# Editing a minibinder against a DUF6875 domain-containing protein

The target was a DUF6875 domain-containing protein from Bacteroidota.

Target sequence: MTLAKNATAGISLFDIGDIMFNNIPTVYAPYGKQLEGFSGWVNNFLIKPNPGLGRTGAVCPYIQYSKEQKFFKVGIYTELNPSQEHIIGLMREMKELFNEMHPTNNKDKRFKAITVLFPNLQGEEIRHIIDEVQLKLKPEFVDLGLMIGQFHENCAQPGLRNVHFRPLQAPVPLLAIRFMVETDWLFLAGDPVLEKAYYKNFGSINFGKKKEALD

Starting binder: MTEQQKKDVKKALKLLKQIRKALKSGNRDKLRKLMLELDDIKTRAAEGNLKKFRKAERKHPELHYIFRLN

The predicted pose of the binder on its target:
């Protein structure tokens, strides 16, 4: 079992693989059922192909690798009735931890992810905390070459190739942090601010060049 | 690497050059098409053994995007 080395805002991060072995921080014991549901969704939906995708392959192709390498960390926000401002601050702290946590070499760091689960959100809190916080934080994350993702049972975000496919409908509300990749332009197109931030991060990267260090 | 993996490496290198041109020219329709083609390649690569692409990435550093296509 690998526990987070730093607690941020009272959140202990652990490896997603530890859910299967019930090897999670003791403070999260009341959330075992929600964690099993989340892990099941990852294993039975995200890493599997789906006819609704409009392409072959897994819904999220690199999650299995990230899990195997122990680069996929999970935390749980356990308090009730959070304000947006509090969760925005929390996710900014998680962003700093994300940048600092191992691995830090350029090749491996691209597979890092933090997911913060919010099992106690109900009703309109889910939209208010998950969807609106993600929307407010997205520009600053993209400006830094990061992505922040929103997931919950009713997430409306359509698939890239099928507007009726809902790849972000997770069984537990969550916010996720990962590095931006070049194909994320597909999620940023149409917003001039986000496109400018994308170009800042990828326009100076050596598309087609052979020699730039990956670190 | 399999023959398909070798083809995907070569296509990915070509796509990255085309994407850079499309970004600079602002050709959004072409950019969308190229990004979806690259997304197809990354998906196929992830179905294989990702370690096979580490050697190609070392030889062609611009290929680190194969590992980042998510």
């Amino acid at each position: 079992m690998t526990l987070a080395k730093n607690a941020t805002a009272g959140i202990s991060l652990f490896d997603i693989g530890d859910i299967m072995f019930n090897n999670i921080p003791t403070v999260y014991a009341p959330y075992g059922k929600q964690l099993e549901g989340f892990s099941g969704w990852v294993n039975n939906f995200l890493i599997k192909p789906n006819p609704g995708l409009g392409r072959t392959g897994a819904v999220c192709p690199y999650i299995q690798y990230s899990k195997e390498q122990k680069f996929f960390k999970v935390g749980i926000y356990t308090e009730l009735n959070p304000s947006q401002e509090h969760i925005i601050g929390l996710m900014r702290e998680m962003k700093e931890l994300f940048n600092e946590m191992h691995p830090t070499n350029n090749k491996d760091k691209r597979f890092k992810a933090i997911t913060v689960l919010f099992p106690n959100l109900q009703g309109e809190e889910i939209r208010h905390i998950i969807d609106e916080v993600q929307l407010k934080l997205k520009p600053e994350f993209v400006d830094l070459g990061l992505m922040i993702g929103q997931f919950h049972e009713n997430c409306a975000q359509p698939g890239l190739r099928n507007v009726h496919f809902r790849p972000l409908q997770a069984p537990v509300p969550l916010l996720a942090i990962r590095f931006m990749v070049e194909t994320d332009w597909l999620f940023l197109a149409g917003d001039p601010v986000l496109e400018k931030a994308y170009y800042k991060n990828f326009g100076s990267i050596n598309f087609g060049k052979k020699k730039e260090a990956l670190d | 690497m399999t023959e398909q993996q070798k083809k995907d490496v070569k296509k990915a290198l070509k796509l990255l050059k085309q994407i850079r041109k499309a970004l600079k020219s602002g050709n959004r329709d072409k950019l969308r098409k190229l990004m979806l083609e690259l997304d197809d390649i990354k998906t196929r690569a992830a179905e294989g053994n990702l370690k096979k692409f580490r050697k190609a990435e070392r030889k062609h550093p611009e290929l680190h995007y194969i590992f980042r296509l998510n």

All structures and binding outcomes described here were computed, and none was measured.

## Mutant 1: Leu16→Ile, Leu50→Phe, Leu69→Asn

The binder received isoleucine in place of Leu16, phenylalanine in place of Leu50 and asparagine in place of Leu69. Predicted affinity was about the same. Ile16 lost contact with target Phe207, Phe50 traded target Tyr65 for Phe111, and position 69 still only grazed the target. The start remained the running best.

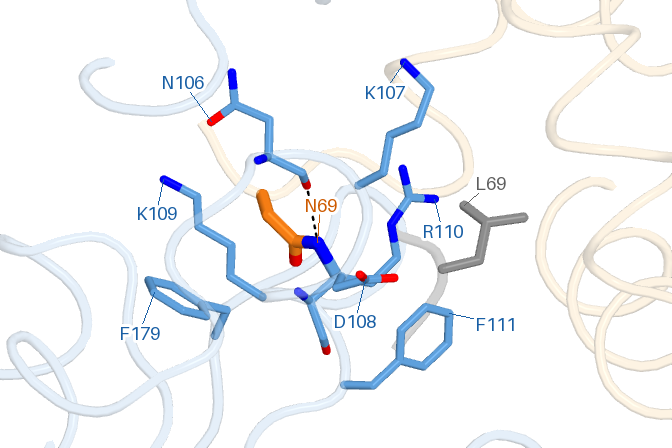
Asparagine (orange) in place of Leu69 (gray, overlaid from the old binder), near target Asn106, Lys109 and Arg110 (blue). The close-ups each come from a single predicted structure, whose polar contacts are dashed; the text goes by what most predictions agree on, which may be fewer bonds.

## Mutant 2: Arg20→Lys, His64→Tyr

Lysine in place of Arg20 and tyrosine in place of His64 left predicted affinity essentially unchanged. Lys20 lay against target Phe207 without arginine's hydrogen bond to its backbone, while Tyr64 gained a bond to the backbone of target Asn106. Loss and gain may have balanced, and neither edit was kept.

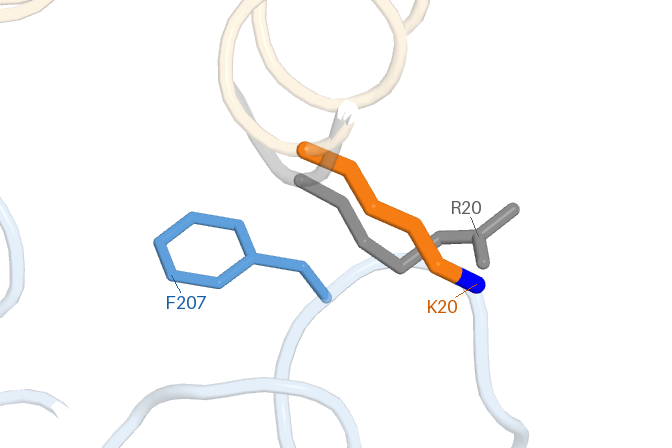
Lysine in place of Arg20, beside target Phe207.

## Mutant 3: Leu36→Phe, Lys42→Glu

With phenylalanine in place of Leu36 and glutamate in place of Lys42, predicted affinity was higher, making this the running best. Phe36 kept leucine's contacts with target Arg161 and Leu186 and also reached Leu160. Glu42 preserved a hydrogen bond to target Thr183 and added one from its backbone to target Tyr62. The broader ring plausibly covered the leucine patch better, but neither edit was tested alone.

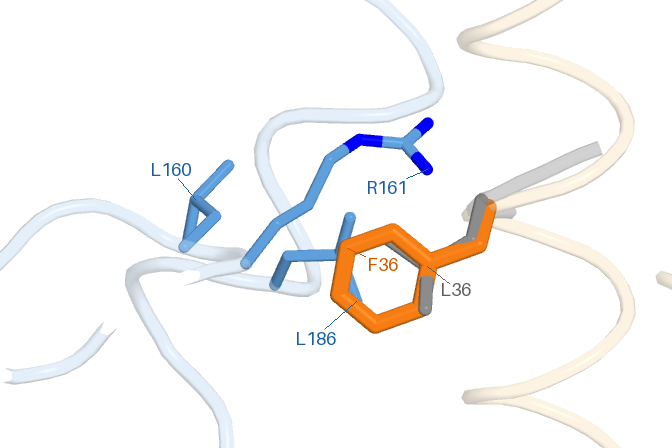
Phenylalanine in place of Leu36, with target Leu160, Arg161 and Leu186.

## Mutant 4: Arg20→Lys, Asp40→Pro, Ala46→Gly

Lysine in place of Arg20, proline in place of Asp40 and glycine in place of Ala46 were computed to be unfavorable together and were dropped. Positions 20 and 40 lost salt bridges to target Glu182 and Arg161, respectively, and Gly46 scarcely reached target Pro61 and Tyr62, where alanine had rested. Proline and glycine may also have destabilized the binder's second helix.

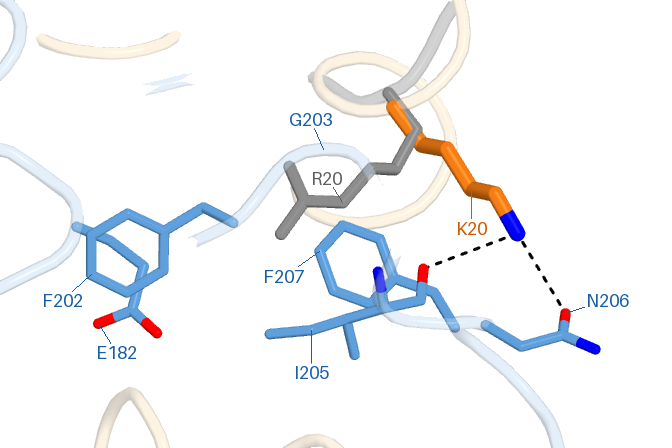
Lysine in place of Arg20, with target Glu182, Asn206 and Phe207.

## Mutant 5: Asp39→Tyr, Phe67→Leu, Leu69→Thr

Tyrosine in place of Asp39, leucine in place of Phe67 and threonine in place of Leu69 gave higher predicted affinity, and all three joined the running best.

Asp39 had formed salt bridges with target Arg55 and Arg161. Tyr39 instead hydrogen-bonded to that Arg55 and lay against target Leu160, Thr183 and Leu186, a mixed surface suited to a ring with a polar tip. Leu67 kept its contact with target Tyr62 and added Phe111 and a backbone hydrogen bond to Arg110. Where Leu69 had hardly engaged, Thr69 met target Lys109 and Arg110 and hydrogen-bonded to the Met180 backbone. Better anchoring of the binder's tail may have helped, though the pose also shifted and the credit cannot be divided.

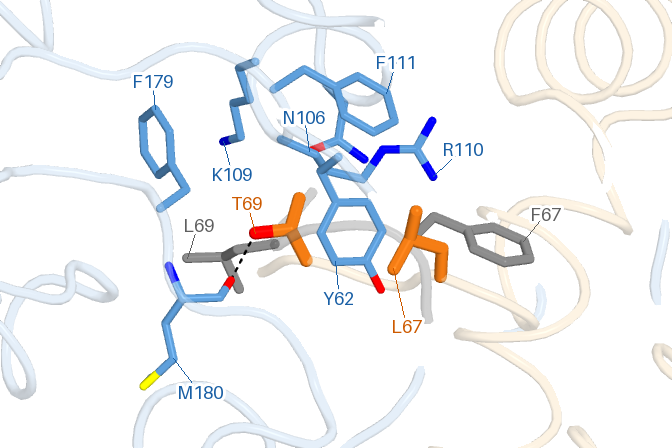
Threonine in place of Leu69 and leucine in place of Phe67, with target Tyr62, Arg110, Phe111 and Met180.

## Mutant 6: Arg20→Phe, Thr43→Val

Phenylalanine in place of Arg20 and valine in place of Thr43 made predicted affinity much lower, so both were discarded. Phe20 stayed on target Phe207 but exchanged Gly203 and Ser204 for Ile205. Val43 touched target Arg55 as threonine had. Binder Leu23 and Met35 both lost target Tyr198, suggesting a disturbance beyond the edited sites.

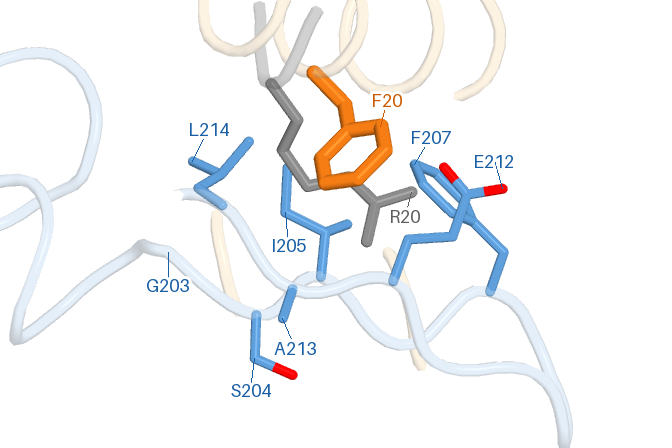
Phenylalanine in place of Arg20, with target Gly203, Ser204, Ile205 and Phe207.

## Mutant 7: Thr43→Val, Tyr65→Phe

Pairing valine in place of Thr43 with phenylalanine in place of binder Tyr65 was computed to be strongly unfavorable, and the running best stood. Val43 still met target Arg55. Phe65 remained against target Ile205 and Phe207 but lost the hydrogen bond to the latter's backbone. Each edit removed a hydroxyl, and that missing bond may account for part of the cost.

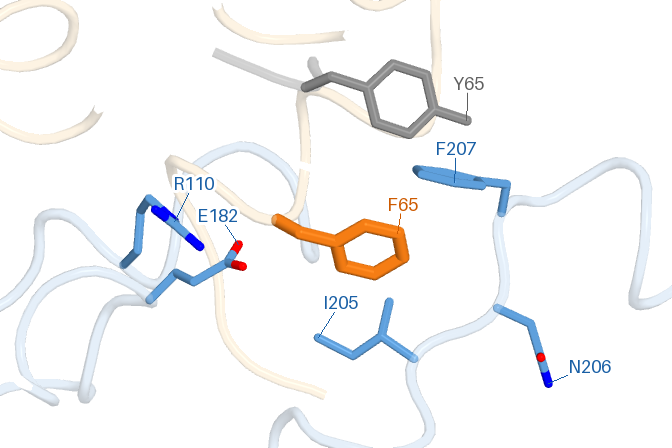
Phenylalanine in place of binder Tyr65, old binder overlaid, with target Ile205, Asn206 and Phe207.

## Mutant 8: Arg20→Phe, Tyr65→Phe

This mutant carried phenylalanine in place of both Arg20 and binder Tyr65, and its predicted affinity was far lower. Phe20 retained arginine's neighbors, but the pose shifted and Phe65 left target Ile205 and Phe207 for Glu182. A ring alone apparently could not substitute for the hydrogen-bonding tyrosine, although the two edits were not separated. Neither was retained.

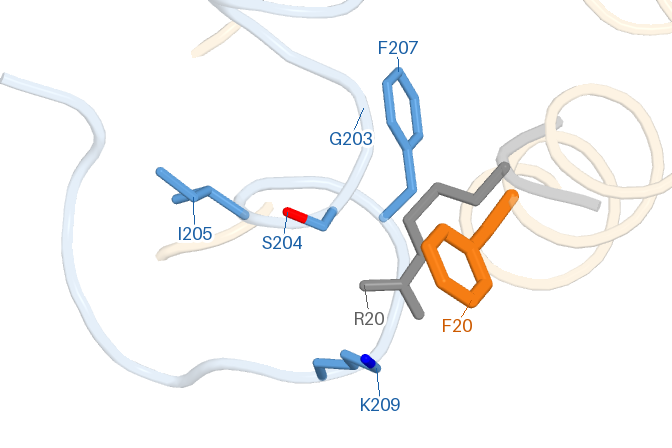
Phenylalanine in place of Arg20, near target Gly203, Ser204 and Phe207.

## Mutant 9: Leu23→Ile, Leu31→Trp

Isoleucine in place of Leu23 and tryptophan in place of Leu31 were computed to be highly unfavorable and were set aside. Ile23 moved from target Tyr198 and Tyr199 to Phe207, while Trp31 kept target Trp185 and added Tyr199. The pose shifted, and binder Leu50 lost target Tyr62. Both replacements were hydrophobic, so shape and bulk were the likelier problems.

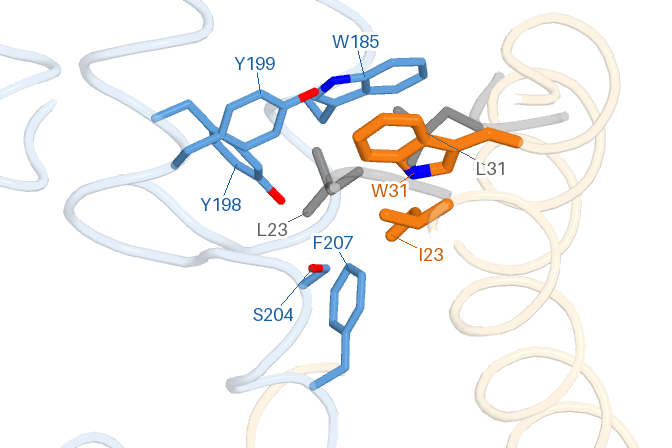
Isoleucine in place of Leu23 and tryptophan in place of Leu31, with target Trp185, Tyr198 and Tyr199.

## Mutant 10: Arg20→Phe, Asn27→Asp

With phenylalanine in place of Arg20 and aspartate in place of Asn27, predicted affinity was much lower, and the pair was dropped. Phe20 left target Gly203, Ser204 and Phe207 for Glu212 and Leu214. Position 27 had no stable target contact before or after. That cast suspicion on Phe20, though an effect on the binder's own loop remained possible.

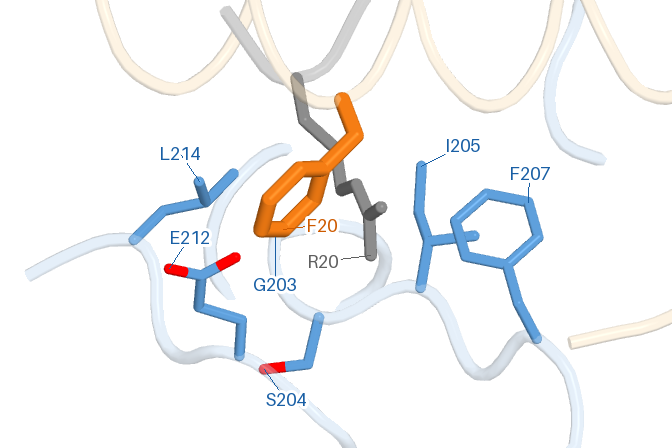
Phenylalanine in place of Arg20, with target Phe207, Glu212 and Leu214.

## Mutant 11: Phe53→Glu, Thr69→Asp, Asn70→His

Glutamate in place of Phe53, aspartate in place of Thr69 and histidine in place of Asn70 gave sharply lower predicted affinity. Asp69 lost threonine's contacts, including the hydrogen bond to target Met180. His70 lost asparagine's hydrogen bonds to target Lys109 and Asn201, and the pose moved. Release of the tail was a plausible cause, though Glu53, away from the interface, might also have upset the fold. None was carried forward.

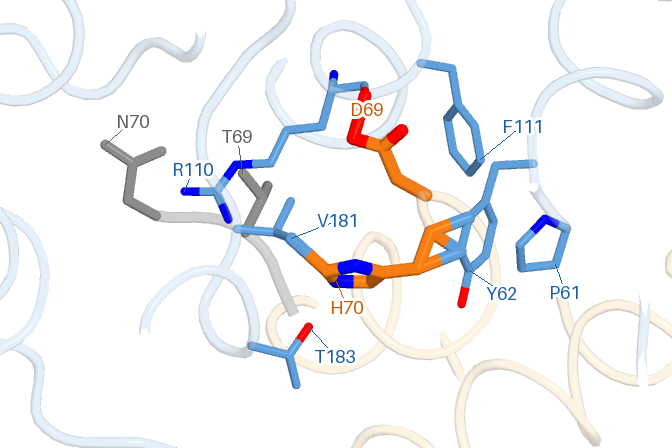
Histidine in place of Asn70 and aspartate in place of Thr69, old binder overlaid, with target Tyr62, Arg110 and Val181.

## Mutant 12: Thr43→Val, His64→Arg, Tyr65→Phe

Valine in place of Thr43, arginine in place of His64 and phenylalanine in place of binder Tyr65 were computed to be unfavorable and were not kept. Val43 stayed on target Arg55, and Phe65 again lost the bond to target Phe207. Arg64 left target Lys107 and made a backbone hydrogen bond to target Arg110, despite their like charges. The penalty was smaller than in mutant 7, which lacked only Arg64, so arginine seemed to compensate partly in this setting.

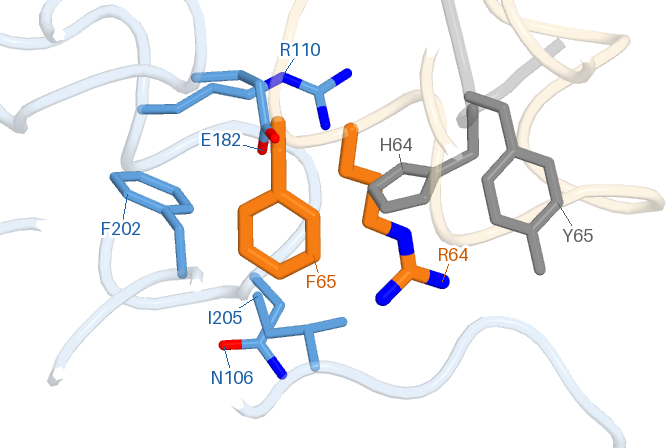
Phenylalanine in place of binder Tyr65 and arginine in place of His64, old binder overlaid, with target Arg110, Glu182 and Phe202.

## Mutant 13: Arg20→Phe, Leu23→Met, Arg28→Lys

The binder took phenylalanine in place of Arg20, methionine in place of Leu23 and lysine in place of Arg28. Predicted affinity was far lower, leaving the running best unchanged. Met23 still touched target Tyr198 and Tyr199, and Lys28 kept the salt bridge to target Glu195, but Phe20 held only target Phe207. The pose shifted, and binder Leu16 and Leu38 lost target Glu182, which may have contributed.

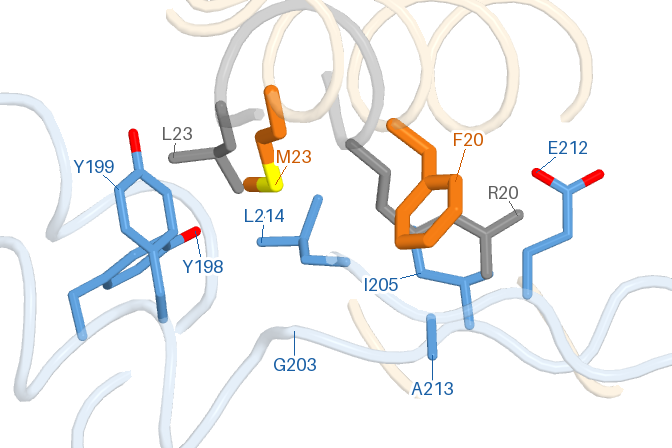
Phenylalanine in place of Arg20 and methionine in place of Leu23, with target Tyr198, Tyr199 and Ile205.

## Mutant 14: His64→Arg, Arg68→Gly

Arginine in place of His64 and glycine in place of Arg68 lowered predicted affinity and were discarded. Arg64 touched target Lys107 as histidine had. Arg68 had held target Glu182 through a salt bridge and a backbone hydrogen bond while lying against target Phe202 and Ile205. Glycine kept none of this, making it the likelier cause.

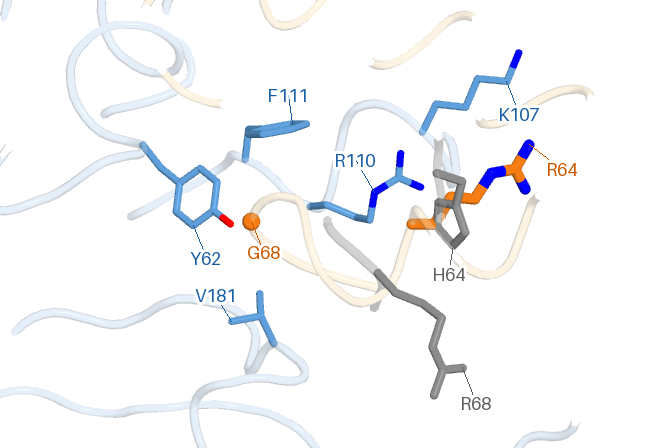
Glycine in place of Arg68 and arginine in place of His64, old binder overlaid, with target Lys107, Arg110 and Val181.

## Mutant 15: Leu16→Ile, Arg28→Lys, Glu47→Leu

Together, isoleucine in place of Leu16, lysine in place of Arg28 and leucine in place of Glu47 were computed to be very unfavorable, and none was adopted. Lys28 still paired with target Glu195, but Ile16 lost target Glu182 and Ile205 in a shifted pose. Leu47 could replace neither glutamate's salt bridge to target Arg55 nor its hydrogen bond to the target's Ala58 backbone, suggesting a poor match for that polar site.

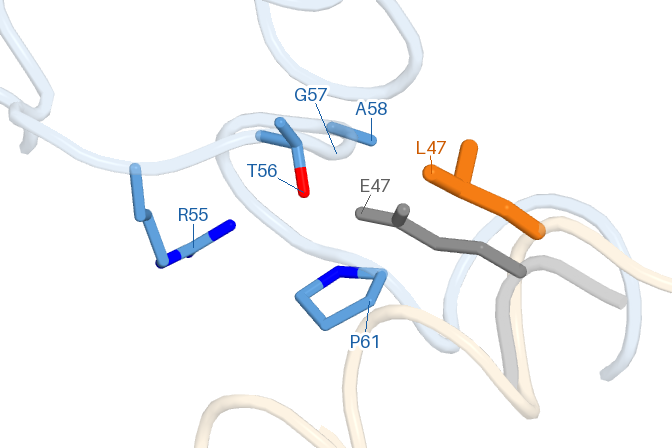
Leucine in place of Glu47, with target Arg55, Gly57 and Ala58.

## Mutant 16: Arg28→Lys, Ile66→Leu

With lysine in place of Arg28 and leucine in place of Ile66, predicted affinity was lower, and the running best held. The salt bridge to target Glu195 survived, and position 66 had no lasting target contact in either form. Binder Leu16 and Leu38 lost target Glu182, but contacts at the edited sites did not explain the result.

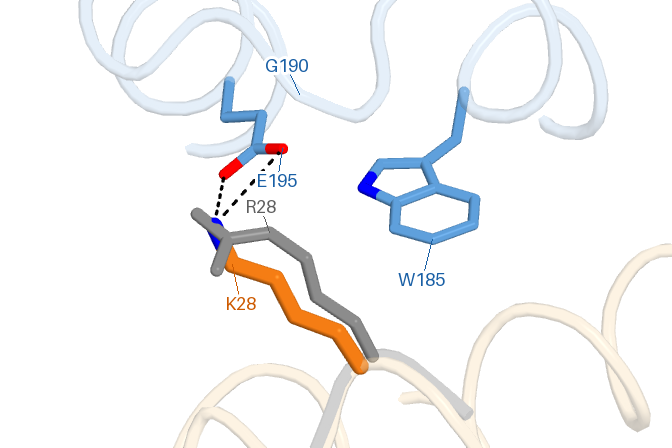
Lysine in place of Arg28, with target Trp185 and Glu195.

## The overall best design

Mutant 5 was the overall best, carrying Phe36, Tyr39, Glu42, Leu67 and Thr69. Its predicted affinity was much higher than the start's, and its interface was modelled with confidence.

Final binder: MTEQQKKDVKKALKLLKQIRKALKSGNRDKLRKLMFELYDIETRAAEGNLKKFRKAERKHPELHYILRTN

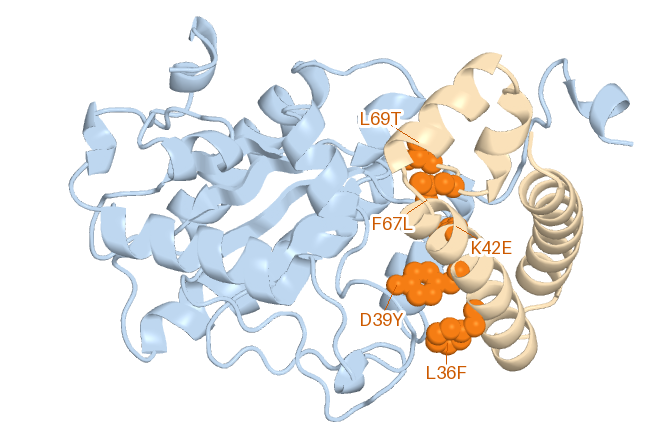
The final complex, with the target pale blue, the binder pale orange and side chains that differ from the start as orange spheres.

## What this target wants from a binder

The predictions favored a second helix offering aromatic Phe36 and Tyr39 to target Leu160 and Leu186, Glu42 to target Thr183, and acidic Asp40 and Glu47 to target Arg161 and Arg55. Leucines at binder positions 23 and 31 suited the target's aromatic Tyr198, Tyr199 and Trp185. Near the binder's end, the predictions favored packing combined with hydrogen bonding, supplied by Tyr65, Leu67, Thr69 and Asn70, with a positive Arg68 facing target Glu182.

They consistently disfavored mutants carrying phenylalanine at binder position 20 or 65, valine at 43 or lysine at 28. Helix breakers at 40 and 46, extra bulk at 31, leucine at 47 and edits that detached the tail also accompanied lower predicted affinity. Because edits always came in groups, these preferences for single positions remain inferences.